Editing a minibinder against the flagellar export chaperone FlgN

The target is the bacterial flagellar export chaperone FlgN: MPETHSETAATIARILADLIAEHETLLQAARAHRAALARADRAAIAEAIRAQADSIERIRDLDTLRRNTFGQTISVLDLAATLPDAPRRRVLELAARLREIIQSVRDEQNIVAIASQSLLAHMEGMLQQVAARLNHAGTYGRLGRVDACSTVVSGIDLTR

The binder starts from this sequence: MISKSEKKNLEKYIFVGIFLLYILLDLFKFLDDDDDDDVEEIKAAIKELIAALEEFEKEQKKK

All structures here, and all effects on the interface, are computed predictions rather than measurements.

What happens when the binder takes Phe30Gly, late in its first helix, and Asp32Leu, in the following loop? The modelled interface deteriorates sharply, and no reliable pose emerges. In the starting design, Phe30 nestles among target Arg66, Ser75, Val76 and Leu79 and makes a backbone hydrogen bond to Val76, while Asp32 touches target Leu77. Glycine removes the ring and loosens the backbone, a plausible cause, although the two edits cannot be separated.

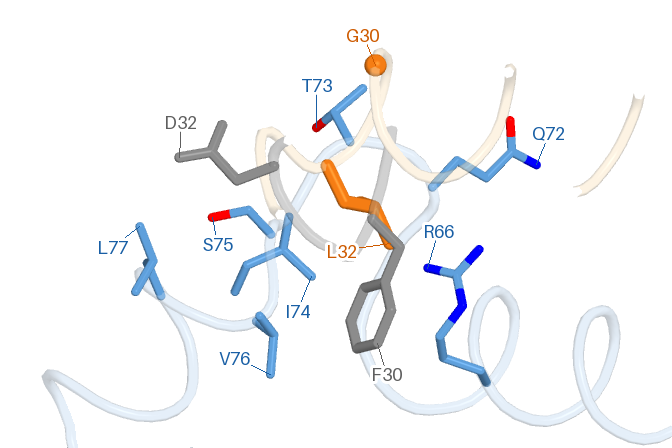
Phe30Gly and Asp32Leu are laid onto the earlier pose near target Arg66, Val76 and Leu77, with old side chains gray, new ones orange and target residues blue. In every panel, a dashed line is a polar contact in that particular model; the discussion ignores those that don't recur across predictions.

Do Asn9Leu and Leu10Glu, early in the first helix, make a difference? Predicted binding is about the same, so the starting design remains the incumbent, the best so far. Leu9 adds target Ile45 and Ala46 to the Ile49 that asparagine touches. Glu10 keeps target Leu120 but trades Leu119 for a hydrogen bond to Ser116. Nonpolar contact gained at one position may offset that lost at the other.

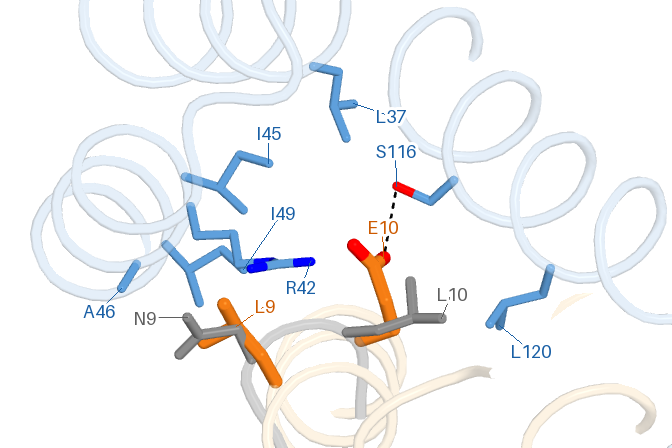
Asn9Leu and Leu10Glu appear with target Ile45, Ile49, Ser116 and Leu120.

How does Ile23Tyr in the first helix fare with Ala51Gln in the second? The pair comes out behind in the prediction. Ile23 rests against target Arg60, whereas tyrosine meets His23, Ile59 and Asp63, hydrogen bonding to His23. Position 51 makes no lasting contact either way. Despite new packing elsewhere, binder Asp26 and Glu41 lose their salt bridges to target Arg67 and Arg106, which may outweigh the gains.

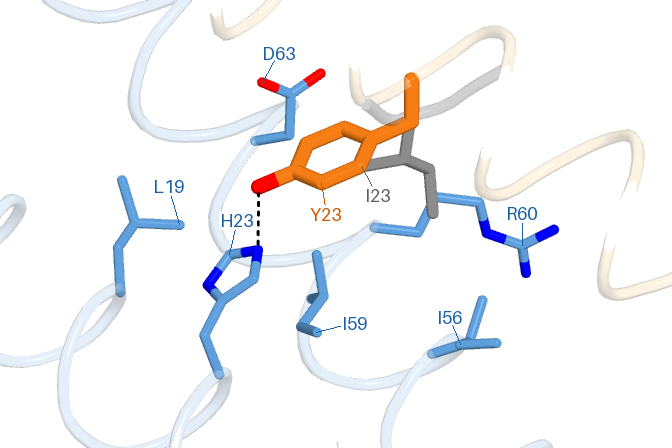
Ile23Tyr is shown among target His23, Ile59, Arg60 and Asp63.

What about Ile2Pro and Tyr13Arg, both in the first helix? The modelled interface improves, and this design becomes the incumbent. Position 2 moves from target Leu119 to Met123. Arg13 gives up target Ile49, keeps His33 and Val112, and hydrogen bonds to the backbone of Gln109, while binder Asn9 gains target Ile45. Arginine may suit this spot because its long stem packs while its tip donates hydrogen bonds, but either edit could be responsible.

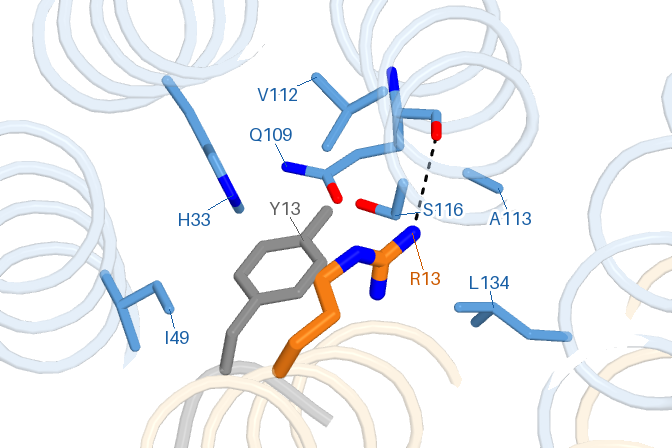
Tyr13Arg is drawn with target His33, Gln109 and Val112.

Where do Phe19Trp and Leu31Tyr in the first helix, together with Ala51Gln, lead? Predicted binding is much weaker, and the binder cannot be placed with confidence. In the incumbent, Phe19 lies against target Ile56 and Arg60, and Leu31 fits against Ala95, Leu98 and Arg99. Since position 51 has no steady partner, crowding by the larger rings is a reasonable guess.

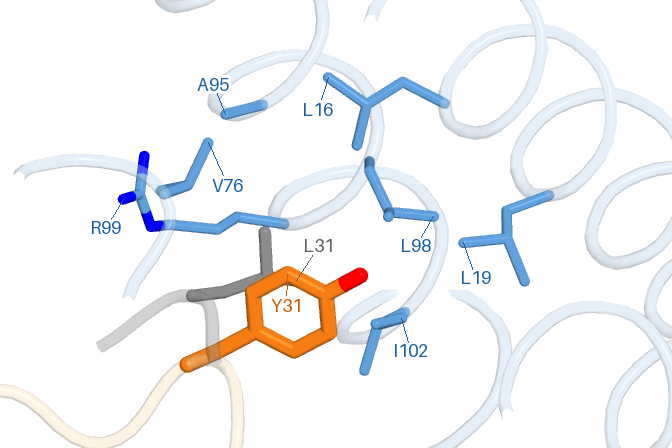
Leu31Tyr is overlaid on the earlier pose beside target Ala95, Leu98 and Arg99.

What follows from Asn9Asp with Phe30Leu? This step falls far behind in the prediction, with no dependable pose. Aspartate puts a charge where Asn9 meets the nonpolar target residues Ile45, Ala46 and Ile49. Leucine stays hydrophobic but may not fill the space the ring occupies by target Val76 and Leu79. Either change could do the damage.

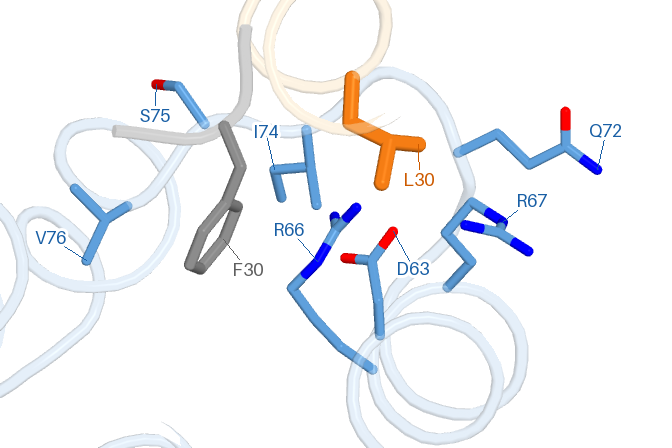
Phe30Leu is set onto the earlier pose near target Arg66, Ser75 and Val76.

How do Leu27Asn and Ile42Val, one in each helix, play out? The modelled interface deteriorates severely, leaving the pose uncertain. Leu27 touches target Leu19, Asp63 and Ile102, and Ile42 leans on target Arg106. Both replacements offer less nonpolar surface, which may loosen that packing.

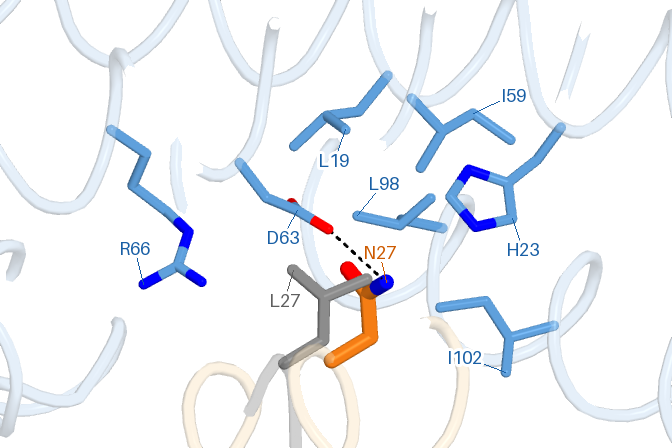
Leu27Asn appears with target Leu19, Asp63 and Ile102.

What if Lys7Ile and Leu31Ile accompany Glu41Asp in the second helix? Predicted binding is weaker. Ile7 only grazes target Met123 and Met126, where lysine has no steady contact. Ile31 keeps target Leu98 and Arg99 but loses Ala95 and the backbone hydrogen bond to Arg99. The shorter Asp41 drops the salt bridge to target Arg106. A new bridge from binder Asp32 to target Arg99 apparently cannot make up for these changes in shape and reach.

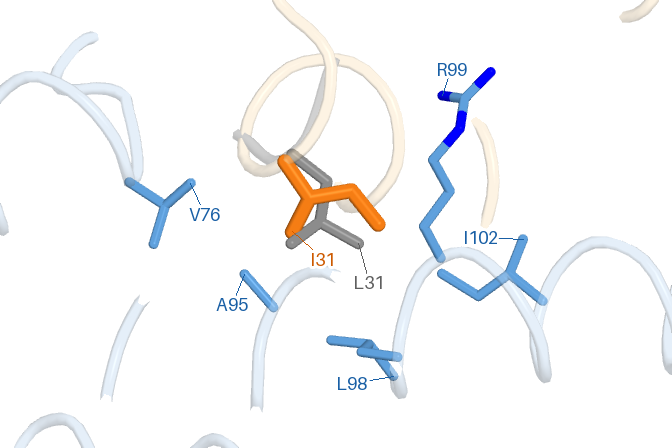
Leu31Ile is shown beside target Ala95, Leu98 and Arg99.

What comes of combining Asn9Leu, Leu20His and Asp26Tyr along the first helix? The design lands far behind in the prediction, without a trustworthy pose. Histidine brings polarity to where Leu20 sits against target Leu26, Ile56 and Gln109, and tyrosine cannot replace the salt bridges from Asp26 to target Arg66 and Arg67. These two are the likelier culprits, since Asn9Leu is tolerated in an earlier pairing.

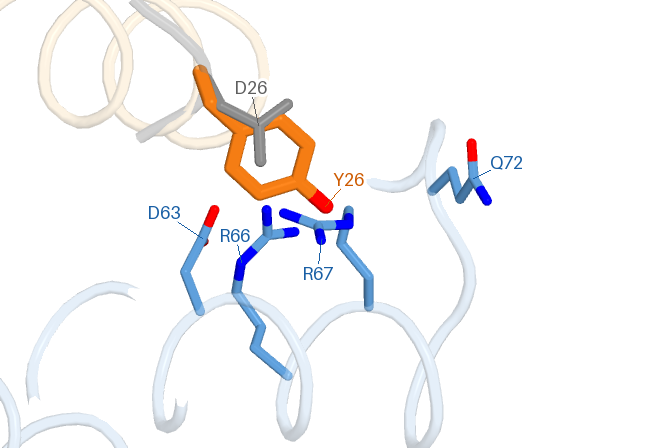
Asp26Tyr is laid over the earlier pose near target Asp63, Arg66 and Arg67.

And what of Asp26Glu, with Asp38Ser and Glu48Asp in the second helix? The modelled interface deteriorates greatly, and the binder shifts. Glu26 keeps the charge but loses both salt bridges, merely brushing target Asp63 and Arg66. Ser38 gives up a bridge to target Arg106, while position 48 has no stable contact before or after. Charge pairing seems to depend on geometry as well as sign.

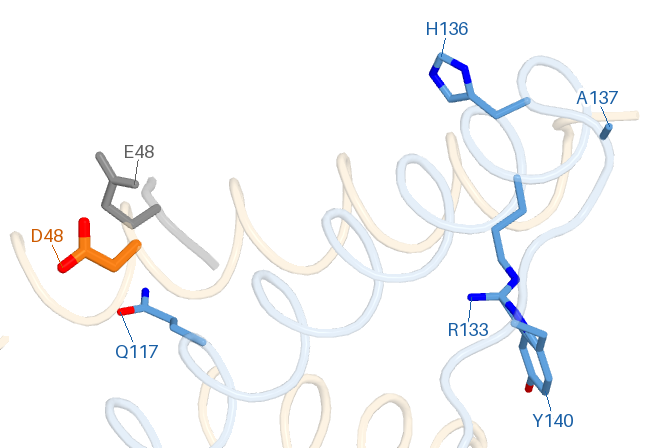
Glu48Asp is drawn with target Gln117, Arg133 and His136.

How does the binder respond to Ser3Val and Leu27Glu in its first helix? It comes out level in the prediction, so the incumbent stays. Position 3 loses a faint contact with target Arg42. Glu27 exchanges target Leu19 for a hydrogen bond to His23 and keeps Ile102, but sits near the like charge of Asp63. As the pose moves, binder Asn9 loses its packing and Lys7 gains a salt bridge to target Glu124, so gains and losses may cancel.

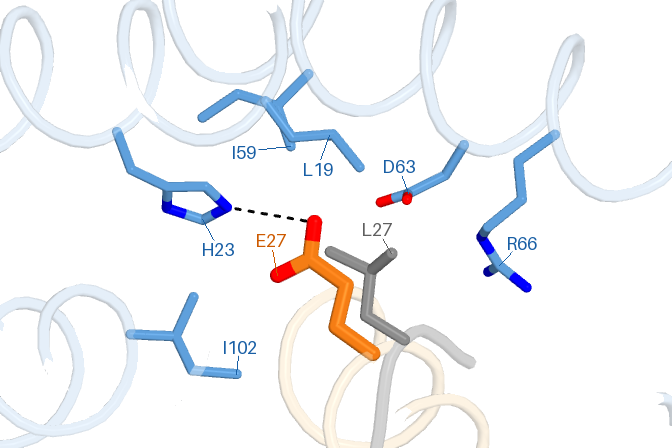
Leu27Glu is shown among target His23, Asp63 and Ile102.

What does the opposite charge, Leu27Lys, do alongside Ala51Trp? Predicted binding is weaker. Lys27 forms a salt bridge with target Asp63 and touches His23 and Ile102, though no longer Leu19, and Trp51 finds no steady partner. The pose shifts, and binder Asn9 again loses its packing, while Leu10 and Arg13 gain some. The contacts do not clearly explain why this step fares worse than the glutamate one.

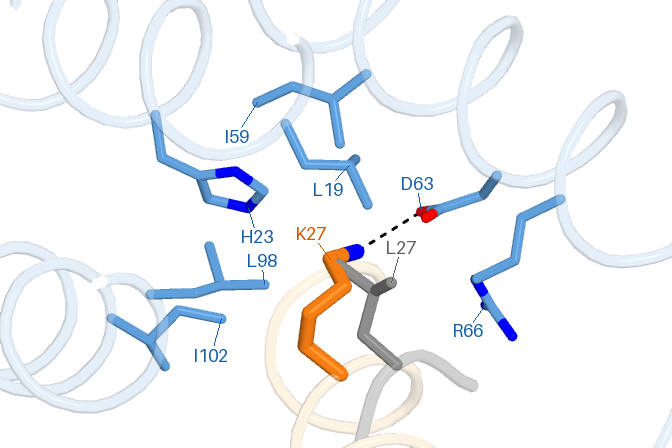
Leu27Lys appears beside target His23, Asp63 and Ile102.

What do two tyrosines bring, Val16Tyr in the first helix and Glu59Tyr in the second? Predicted binding is essentially unchanged, and neither is kept. Val16 touches only target Ala53, while Tyr16 adds Ile56 and a hydrogen bond to Glu57. Position 59 newly reaches target Glu124. However, binder Arg13 loses target Val112 and its bond to the Gln109 backbone, perhaps cancelling the benefit.

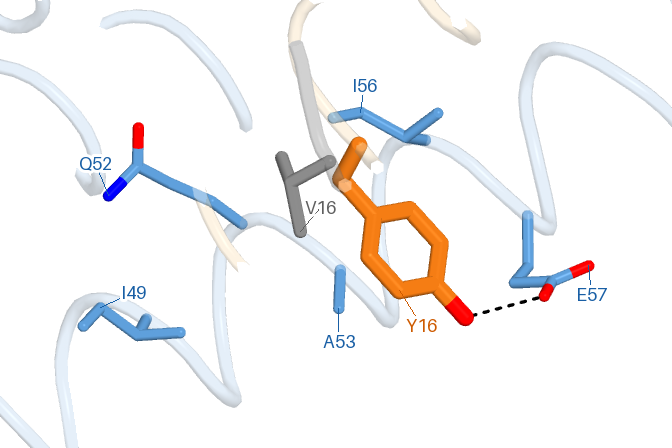
Val16Tyr is drawn with target Ala53, Ile56 and Glu57.

What results from Met1Asn at the binder's tip, Glu6Trp in the first helix and Asp33Pro in the loop? Predicted binding is stronger, and all three pass into the new incumbent. Trp6 trades the salt bridge with target Arg42 for packing across Ala40, Arg42, Ile45 and Leu119. Pro33 gains target Ser75, and position 1 stays free. Binder Pro2 loses target Met123, and Leu31 its hydrogen bond to target Arg99. A broad ring on a largely nonpolar patch and a stiffer loop could both contribute.

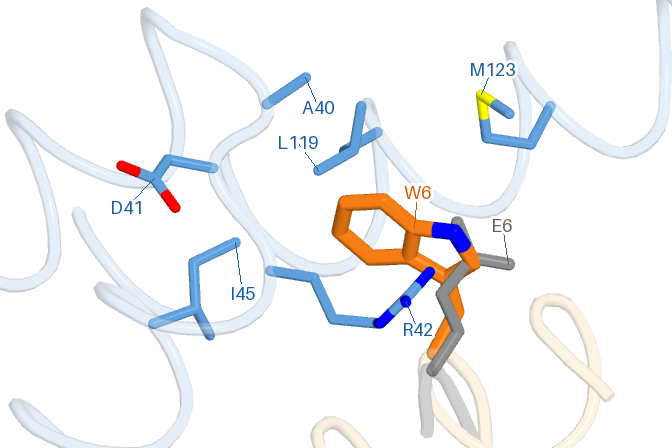
Glu6Trp is shown against target Ala40, Arg42, Ile45 and Leu119.

How do Leu10Arg, Asp26Phe and Phe30Met fare together? The modelled interface deteriorates drastically, and no convincing pose is found. Arginine adds charge where Leu10 meets target Ser116 and Leu120, phenylalanine removes the acid facing target Arg66 and Arg67, and flexible methionine replaces the ring beside target Val76. Any of them might be responsible.

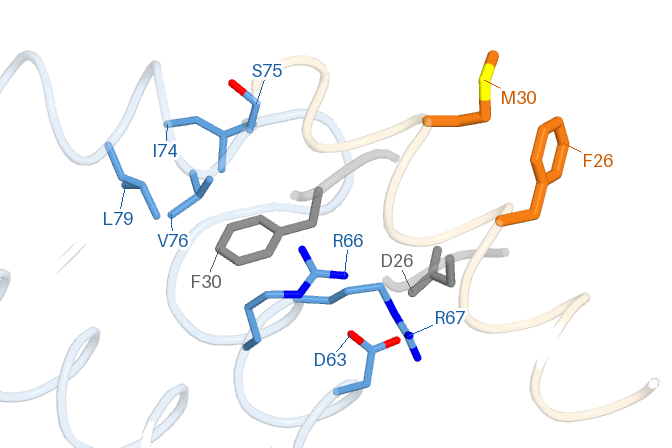
Phe30Met and Asp26Phe are overlaid on the earlier pose near target Arg66, Arg67 and Val76.

What is the effect of Asn9Tyr with Leu27Val? Predicted binding is far weaker, with the binder's placement in doubt. Tyrosine may be too bulky where Asn9 meets target Ile45, Ala46 and Ile49. Valine is shorter than Leu27, which in this incumbent touches target Asp63, and its branching is less favorable in a helix.

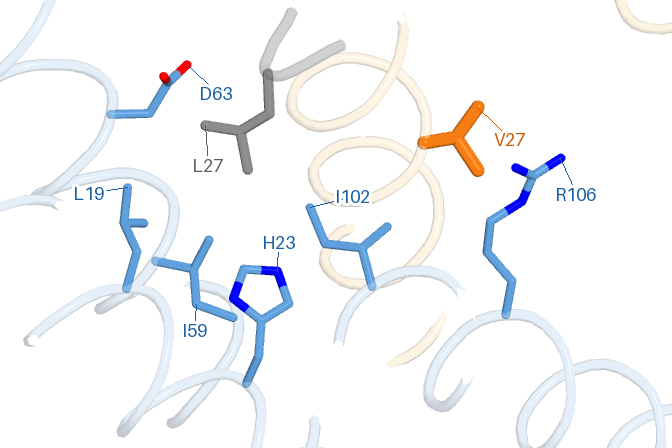
Leu27Val is set onto the earlier pose beside target His23, Asp63 and Ile102.

Where do Ser5Trp and Ile23Asp, both in the first helix, take the design? It trails far behind in the prediction, and its pose is unreliable. Ser5 lies against target Arg42, where tryptophan may not fit. Ile23 lies against target Arg60, so an acid might look attractive, but aspartate sacrifices nonpolar surface that may matter more than charge.

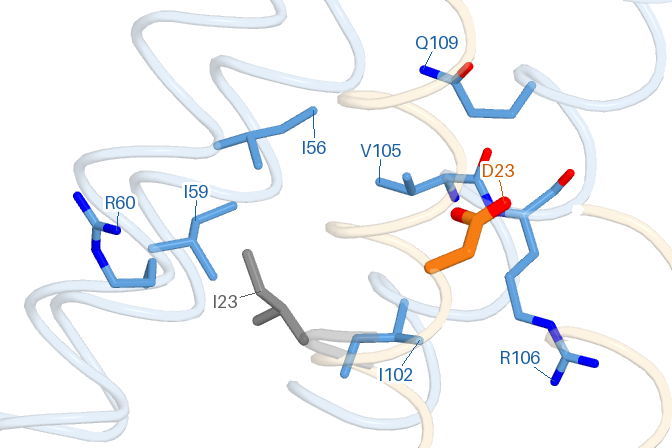
Ile23Asp is laid onto the earlier pose near target Ile56, Arg60 and Ile102.

The best design overall carries Met1Asn, Ile2Pro, Glu6Trp, Tyr13Arg and Asp33Pro, and it comes out far ahead of the start in the prediction, with a confidently modelled interface: NPSKSWKKNLEKRIFVGIFLLYILLDLFKFLDPDDDDDVEEIKAAIKELIAALEEFEKEQKKK

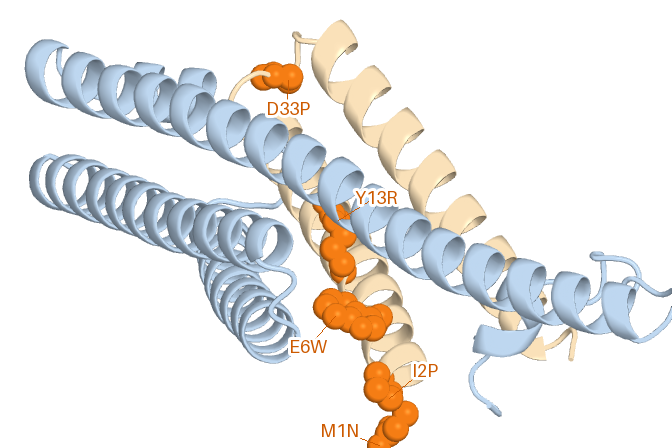
The whole complex shows the target in pale blue, the binder in pale orange and the side chains changed from the start as orange spheres.

Against FlgN, the predictions favor a long helix with a mostly hydrophobic face. Binder Phe19, Leu20 and Ile23 cover the region around target Ile56 and Arg60, binder Leu24 and Phe28 meet target Ile102, and binder Phe30 and Leu31 sit by target Val76 and Leu98 respectively. Acids complete this face, with binder Asp26 pairing with target Arg66 and Arg67, and binder Asp38 and Glu41 with target Arg106. The favored additions are a large aromatic at position 6, a long hydrogen bond donor at 13 and prolines at 2 and 33, though these arrive in groups and none earns credit alone.

With the same caution about grouped edits, the predictions disfavor replacing binder Ile23, Asp26, Phe30 or Leu31, even with close chemical relatives at the last three. They also argue against shortening or removing the acids that reach target Arg106, and against a short side chain at position 27, where leucine or glutamate is accommodated. New contacts tend to bring no predicted gain when they displace the salt bridges of Asp26 or the packing of Asn9.